# Design review of a nanobody against a Bradyrhizobium receiver domain

The starting design was a nanobody (VHH) set against a response regulator receiver domain-containing protein from Bradyrhizobium. All structures and binding effects described here are computed predictions, and none was measured in an experiment.

Target sequence: MNKKALICVVDDDALLRNSLSNLLRAAGHEVACFESAESFLDSEESDRCDCVVSDIHMPGLSGIDLVERVAEMSDAPKVILITGHPEESWRERAMYSGTAGFLRKPIEAQSLLDIVQRSVDA

Starting nanobody: QVQLQESGGGLVQPGGSLRLSCAASGRISSFYNMSWFRQAPGKEREFVATAFGFQDLTFYADSVQGRFTVSRDNAKNTVYLQMNSLKPEDTAVYYCAIHDFYSRRSVKRYWGQGTQVTVSS

Predicted complex (target, then binder):
């Protein structure tokens, strides 16, 4: 019995953001998209989404800043980070704050779907 | 509540090996990340390794890559850190940490008490 959920996609790259949202919607999830961590954090969806898929490198707040902000919430979505460049410094911050997982670019479709489904089924 | 107990620390010569264990007791879900951190005297706590609960994925700090291996025994809710080719720079208190994703919008972090590893001739 697979649960369907509200997934938030945070990425300043419109092509990747649209591609990820289309894939997640095709899997049956409700999706809300944001071009920045700030717009996500200010949204109503941040209080009710089950999972956030966020790029690390964005203008303004990074995906690492986002996971740290979410970790301070008393009722917080799971965060999955997307990266093209795995640097040690952001891994330490992400592991300390408790990111649920990582996806490396280029994103393999089944990997995204699998980790998102497992995170919302938990 | 979840309680974490590290064990397996001790004194070892440079080039030697140790295996640390971290056993989780209490009510823990099937989905948790388990990490090792360490803190040397006069330094800040630093990341060592993580085994993810949602992926078949492990991360290591660059300083231990290739020498340390993290693994899990899910039946015992226990994580291990196999430390090979130990160096004096690895001397620290090693802490186990869990991020338990026990419900839809809940993540809880737990820390162990730490176990001392000393690498000295």
């Amino acid at each position: 019995m697979n649960k369907k959920a509200l997934i938030c996609v945070v990425d300043d790259d419109a092509l990747l953001r649209n591609s990820l949202s289309n894939l997640l919607r095709a899997a049956g999830h409700e999706v809300a998209c944001f071009e920045s961590a700030e717009s996500f954090l200010d949204s109503e969806e941040s209080d009710r989404c089950d999972c956030v898929v966020s790029d690390i490198h964005m203008p303004g707040l990074s995906g690492i800043d986002l996971v740290e902000r979410v970790a301070e919430m008393s009722d917080a979505p799971k965060v999955i980070l997307i990266t093209g460049h795995p640097e040690e410094s952001w891994r330490e911050r992400a592991m300390y704050s408790g990111t649920a997982g990582f996806l490396r670019k280029p994103i393999e479709a089944q990997s995204l779907l699998d980790i998102v489904q497992r995170s919302v089924d938990a | 509540q979840v309680q974490l107990q590290e064990s397996g620390g001790g004194l070892v010569q440079p080039g030697g090996s140790l295996r640390l264990s971290c056993a989780a007791s209490g009510r823990i879900s099937s989905f948790y990340n388990m990490s090792w951190f360490r803190q040397a005297p006069g330094k800040e706590r630093e990341f060592v390794a993580t085994a993810f609960g949602f992926q078949d994925l492990t991360f290591y700090a660059d300083s231990v890559q290739g020498r340390f291996t993290v693994s899990r025994d899910n039946a015992k809710n226990t994580v291990y850190l196999q430390m090979n080719s130990l160096k004096p720079e690895d001397t620290a208190v090693y802490y186990c940490a869990i991020h338990d994703f026990y419900s839809r919008r809940s993540v809880k972090r737990y820390w162990g008490q730490g176990t001392q590893v000393t690498v000295s001739s």

Residues are numbered sequentially along each chain, without an antibody numbering scheme. Target residues are marked as such, and all others belong to the nanobody.

The nanobody met the target with all three CDRs and part of its framework. Framework residues F37, F47 and W111 covered the helix bearing target M95 and Y96. CDR2 lay across the strand at target G101 and F102 and reached the helix carrying target I115 and R118. CDR1 touched target T99 and A122, while CDR3 ran past target K78 toward the acidic loop residues D50 and D75 of the target.

1. H99I, in CDR3, left predicted affinity about the same. Histidine had hydrogen-bonded to the backbone of target Y96 and rested against target S97 and G98, whereas isoleucine kept only the G98 contact. Nearby, R109 stopped packing on target Y96 and gained a bond to the target S97 backbone, which may have offset the loss. The starting design remained the best design so far.

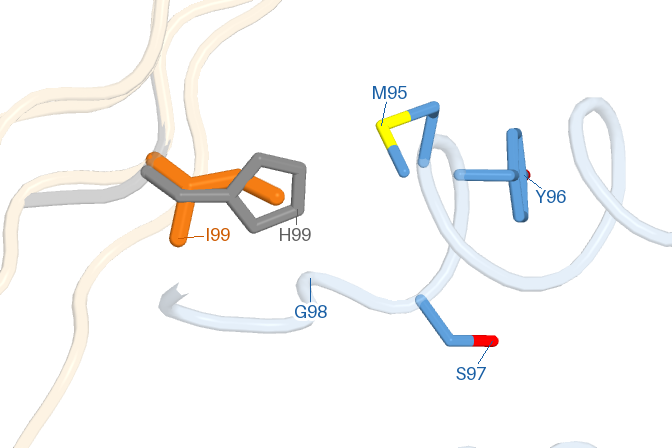
H99I near target M95, Y96, S97 and G98, with the old side chain gray, the new one orange and target residues blue. Dashes in these pictures mark polar contacts in a single prediction; only those that persist from model to model count as bonds in the text.

2. With R105T, also in CDR3, predicted affinity decreased. Arginine had formed a salt bridge with target D75 and hydrogen bonds to the backbones of target S46, D47, C49 and D75. Threonine only grazed target S74, and the distant salt bridge between D62 and target R91 also disappeared. A short, neutral side chain probably could not span these loops, and the change was dropped.

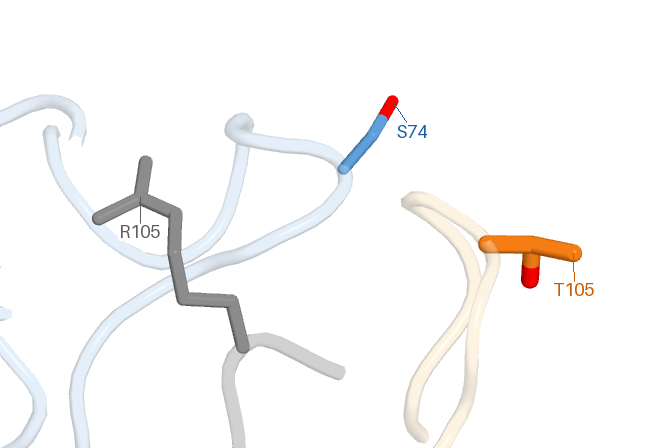
R105T beside target S74, with the old binder superimposed on the new pose.

3. The modelled interface deteriorated with R109E, near the end of CDR3. Arginine had packed against target Y96 and hydrogen-bonded to its backbone, while glutamate hardly reached that residue. A carboxylate cannot donate a hydrogen bond to a backbone carbonyl, which plausibly accounts for the loss. Arginine stayed.

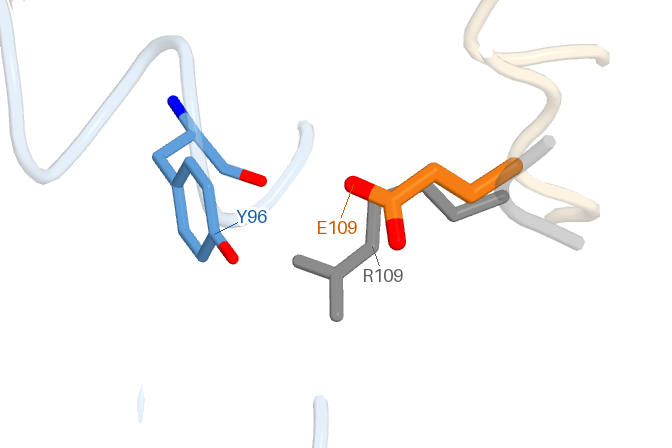
R109E next to target Y96.

4. G53A, in CDR2, caused a large decrease in predicted affinity. Glycine had only brushed target R118, and alanine made no lasting contact. The neighboring F54, however, lost its packing on target K78 and A100 and its backbone bond to target R118, while F31 gained contacts with target R118 and S119. Glycine may have allowed a backbone shape that seated F54, and it was retained.

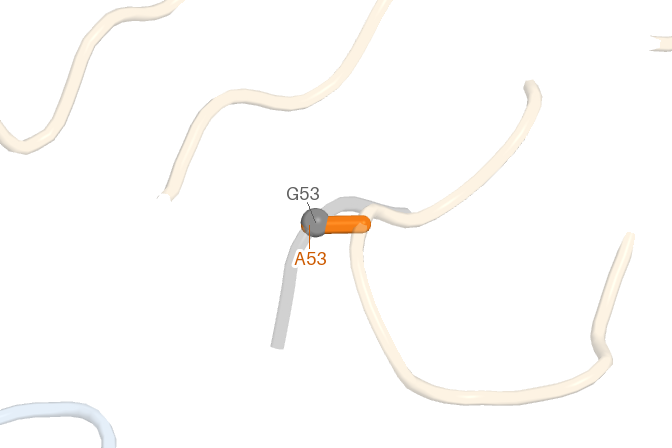
G53A, with no target residue close enough to be drawn.

5. Predicted affinity fell sharply with N33S in CDR1. The asparagine had hydrogen-bonded to the backbone of target T99, and the shorter serine found no stable partner. F54 lost the same contacts as in G53A, despite gains at F31 and F101. The amide therefore seemed to help position the neighboring loop as well as make its own bond. The change was rejected.

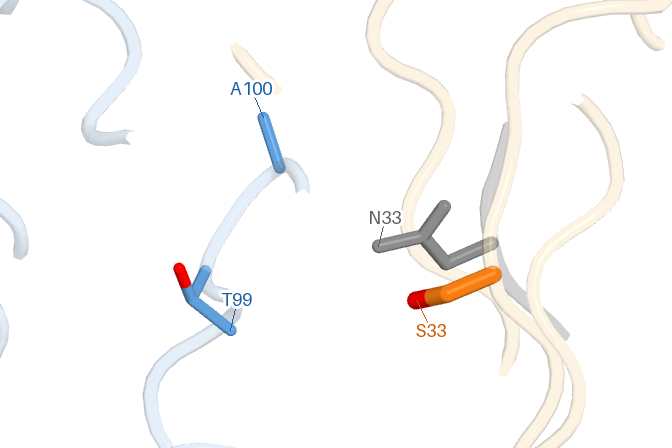
N33S near target T99 and A100.

6. G53L decreased predicted affinity, though less than G53A had. Leucine made no steady contact, and F54 again lost its hold on target K78, A100 and R118. New contacts, including L57 against target F102 and an N33 bond to the target A100 backbone, may have softened the loss. Since the larger residue cost less, a backbone preference for glycine fitted better than simple crowding. G53 stayed.

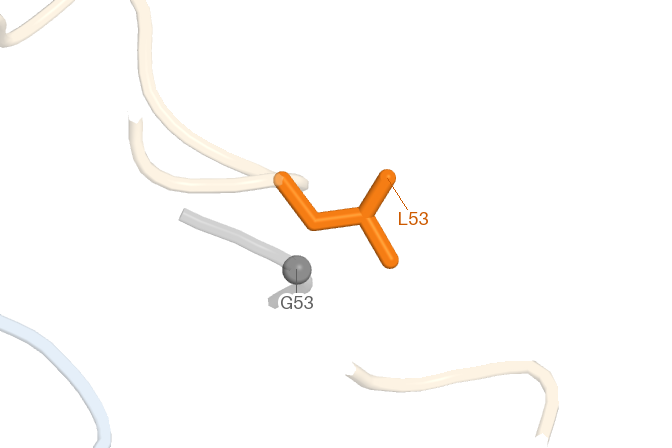
G53L, with no target residue near enough to show.

7. F59Y, in CDR2, made no appreciable difference to the modelled interface. Tyrosine lay against target R91, M95 and F102 just as phenylalanine had. The ring apparently did the work, with the added hydroxyl tolerated but finding no bonding partner. Phenylalanine was kept.

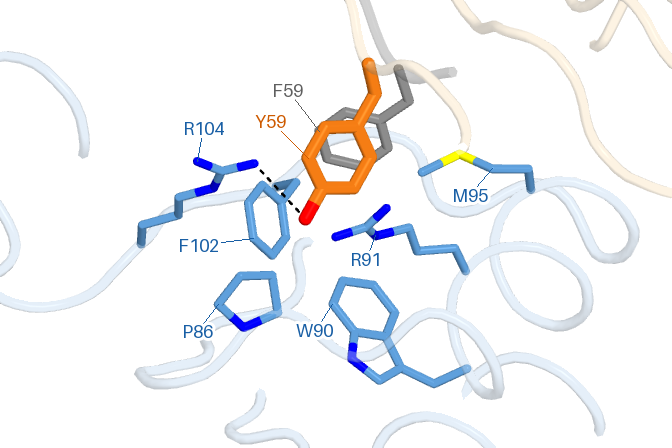
F59Y among target P86, W90, R91, M95, F102 and R104.

8. The modelled interface deteriorated severely with F101A in CDR3. The phenylalanine ring had rested on target K78 and A100, and without it the nanobody could not be placed reliably. The ring probably filled space between the lysine's hydrocarbon stem and the small alanine, although the uncertain pose allowed no detailed comparison. The variant was discarded.

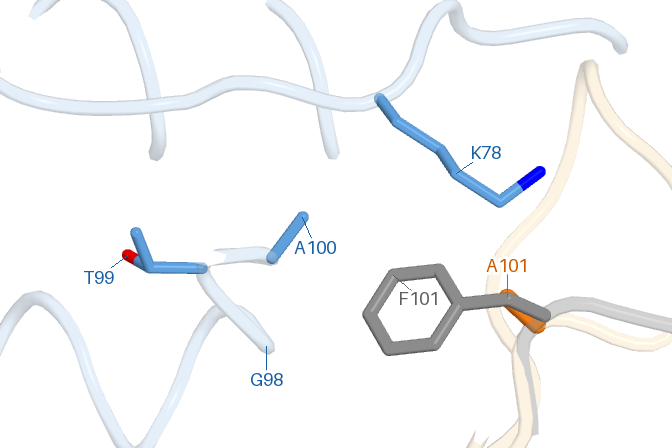
F101A near target K78, G98, T99 and A100.

9. Q55V, in CDR2, brought a steep drop in predicted affinity. Glutamine had hydrogen-bonded to the backbone of target F102 and packed against target G101 and I115. Valine retained only the I115 contact. The target strand seemed to need a polar group on a side chain long enough to reach it, so glutamine remained.

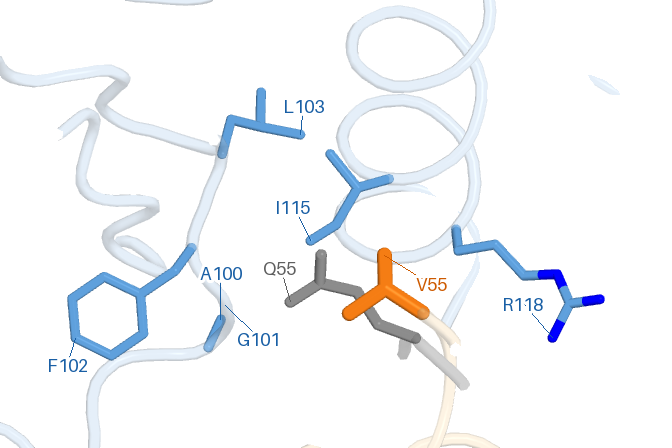
Q55V beside target A100, G101, F102, L103, I115 and R118.

10. Predicted affinity decreased with S106E in CDR3. Serine had skimmed target A76, and glutamate skimmed target A76 and K78 without forming a salt bridge. In CDR2, F52 and F54 both lost target A100, and F54 also lost target K78, though some packing appeared elsewhere. The slight contacts at position 106 did not explain these shifts. Serine was retained.

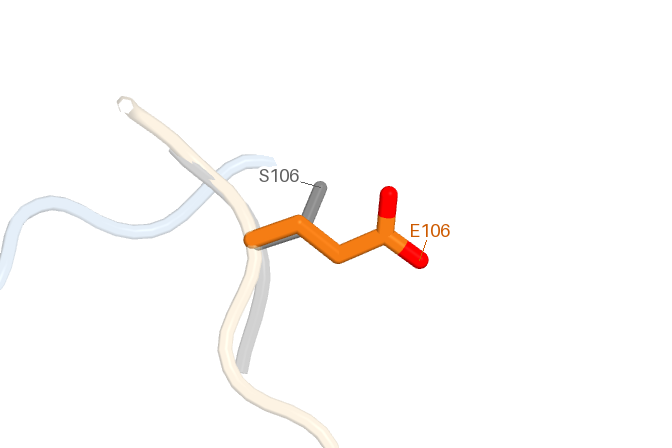
S106E, with no target residue within drawing distance.

11. With R109W, the modelled interface deteriorated greatly. Tryptophan made only glancing contact with target M95, Y96 and G98, replacing arginine's packing and backbone bond at target Y96. H99 and W111 lost their Y96 contacts too, and D62 lost its backbone bond to target E88. Together with R109E, this suggested a need for a long, flexible hydrogen-bond donor. The change was dropped.

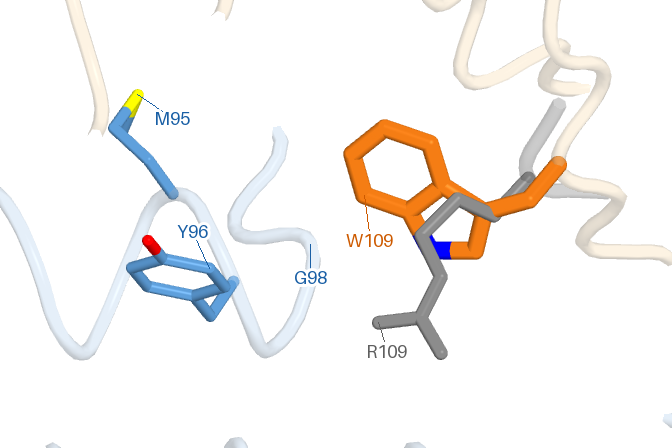
R109W near target M95, Y96 and G98.

12. F52H, in CDR2, sharply decreased predicted affinity. Phenylalanine had covered target M95, A100, G101 and F102. Histidine kept G101 and hydrogen-bonded to target T99 and the target Y96 backbone, but the whole pose shifted, taking F37 off target Y96 and F47 off target E92 and M95. The new polar bonds apparently could not replace a hydrophobic ring on this patch, and F52 stayed.

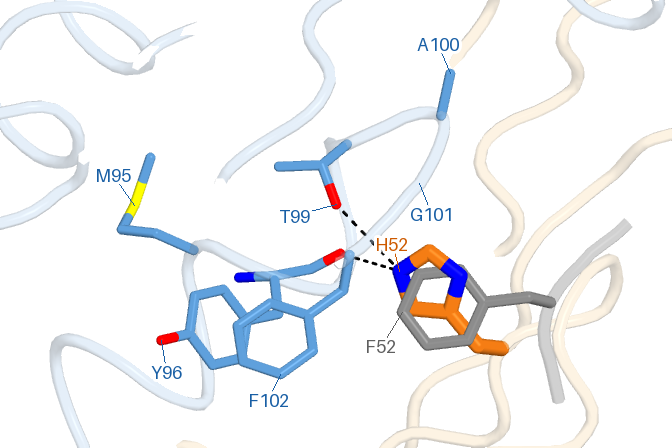
F52H among target M95, Y96, T99, A100, G101 and F102.

13. R105D lowered predicted affinity. Aspartate held none of arginine's contacts with the target loops, and H99 lost its bond to the target Y96 backbone. A negative charge was a poor match for target D47 and D75, but neutral threonine had fared similarly, so losing the arginine probably mattered more than repulsion. The variant was set aside.

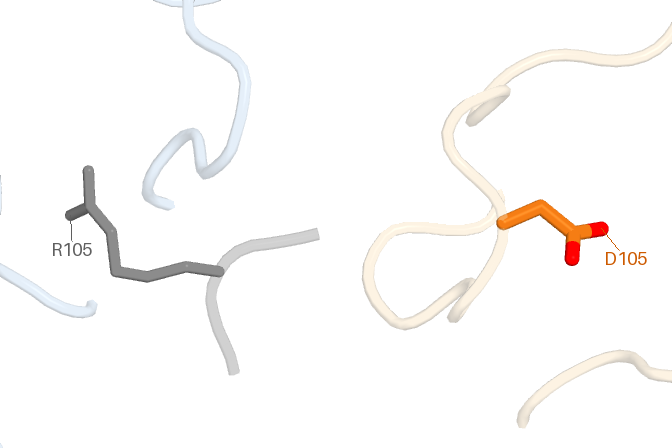
R105D, with the old binder overlaid on the new pose and no target residue close enough to show.

14. The modelled interface deteriorated with R105W as well. Tryptophan reached target R48, C49 and D75 and preserved the backbone-to-backbone bond with target A76, but the salt bridge and side-chain hydrogen bonds were gone. All three replacements pointed to arginine's charged, hydrogen-bonding tip as something that bulk could not supply. R105 was kept.

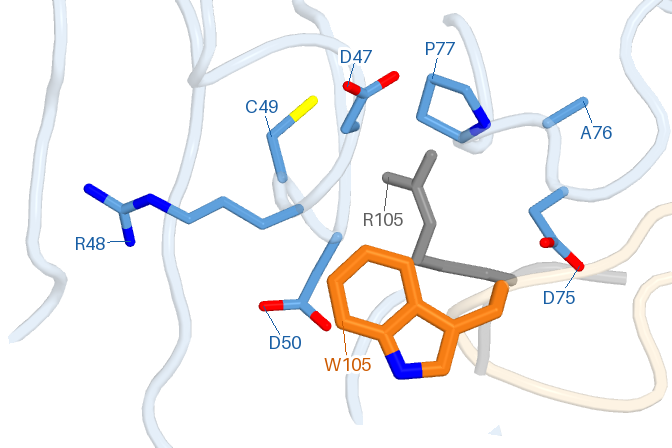
R105W beside target D47, R48, C49, D50, D75, A76 and P77.

15. N33D produced a large decrease in predicted affinity. No dependable pose emerged to compare with asparagine's bond to the target T99 backbone. Aspartate has nearly the same shape but is charged and lacks the amide's donor group. Read alongside N33S, this suggested that both reach and hydrogen-bond donation mattered. Asparagine remained.

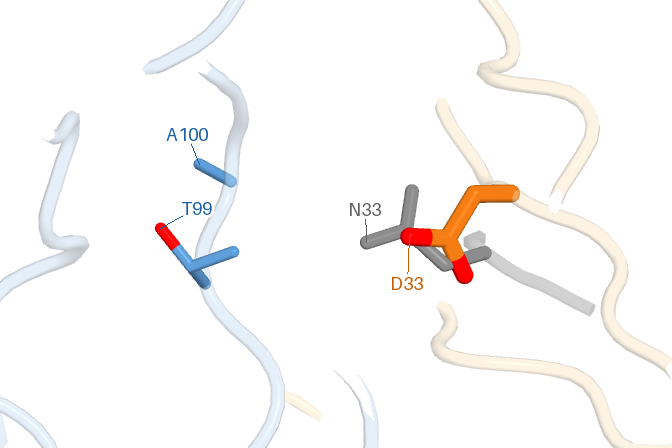
N33D near target T99 and A100.

16. With F31N, in CDR1, predicted affinity increased. Phenylalanine had packed on target A122, the last residue of the chain, and asparagine touched it only lightly. F59 gained packing on target W90, but that had also happened with S106E, so the contacts did not clearly explain the gain. A small polar residue may simply have suited this edge better. The F31N variant became the best design so far.

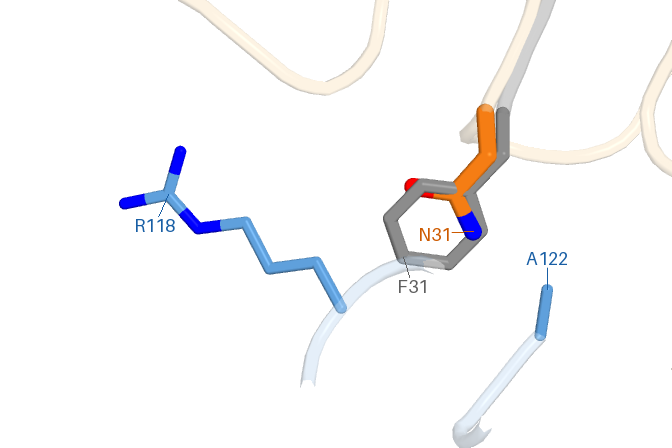
F31N near target R118 and A122.

17. H99I, now added to the F31N design, left predicted affinity essentially unchanged. Isoleucine again kept target G98 while giving up target S97 and the bond to the target Y96 backbone. R109 moved its backbone partner from target Y96 to S97, F52 gained target T99, and F59 lost target W90. These exchanges seemed to balance, and the change was not carried forward.

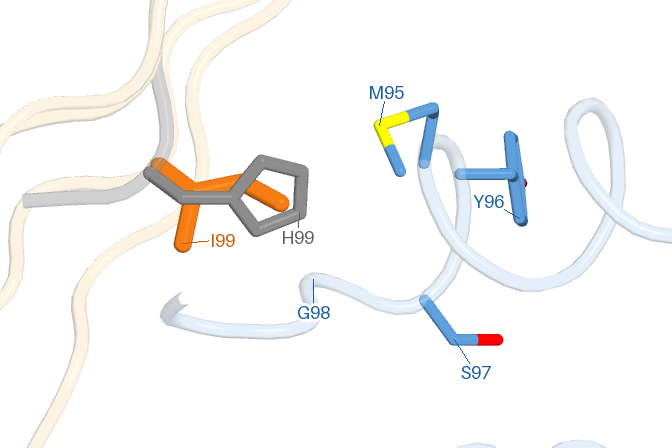
H99I in the F31N design, near target M95, Y96, S97 and G98.

18. Y102G, in CDR3 of the F31N design, improved the modelled interface. Neither tyrosine nor glycine did more than graze target A122. However, F101 gained a backbone bond to target K78, R104 gained a bond to the target R48 backbone, and R109 switched its bond from target Y96 to S97. Glycine may have let the loop settle closer to the target. The change was kept.

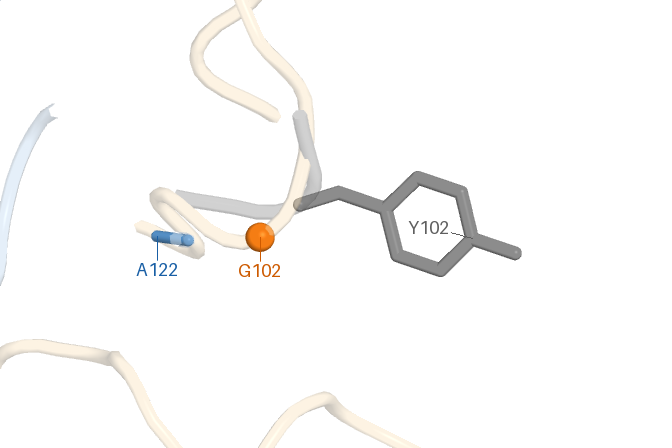
Y102G near target A122.

The best design overall carried F31N and Y102G. Its predicted affinity was higher than that of the start, and its interface was modelled with confidence.

Final nanobody: QVQLQESGGGLVQPGGSLRLSCAASGRISSNYNMSWFRQAPGKEREFVATAFGFQDLTFYADSVQGRFTVSRDNAKNTVYLQMNSLKPEDTAVYYCAIHDFGSRRSVKRYWGQGTQVTVSS

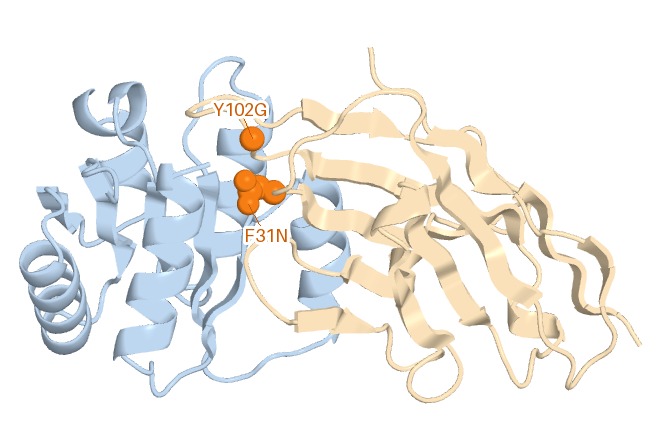
The final complex, with the target pale blue, the nanobody pale orange and the side chains that differ from the start as orange spheres.

For this target, the predictions favored aromatic packing surrounded by hydrogen bonds to the target's backbone. The hydrophobic core of the site needed F52 over target M95 and A100 to F102, and F101 against target K78 and A100. Position 59 accepted either phenylalanine or tyrosine. F54 and the framework aromatics also packed there or nearby, but were never varied.

Among polar residues, the predictions favored N33 for the target T99 backbone, Q55 for the target F102 backbone, R105 for the acidic loops around target D75, and R109 for the backbone at target Y96 or S97. Position 99 tolerated histidine or isoleucine. Glycine was preferred at 53, probably to seat F54, and the two gains came from replacing lightly engaged aromatics near target A122 with asparagine at 31 and glycine at 102.

The predictions argued against shortening the side chains that reached the target's backbone, exchanging either key arginine for tryptophan, and shrinking or polarizing the central rings. They also disfavored every acidic replacement tried, at positions 33, 105, 106 and 109.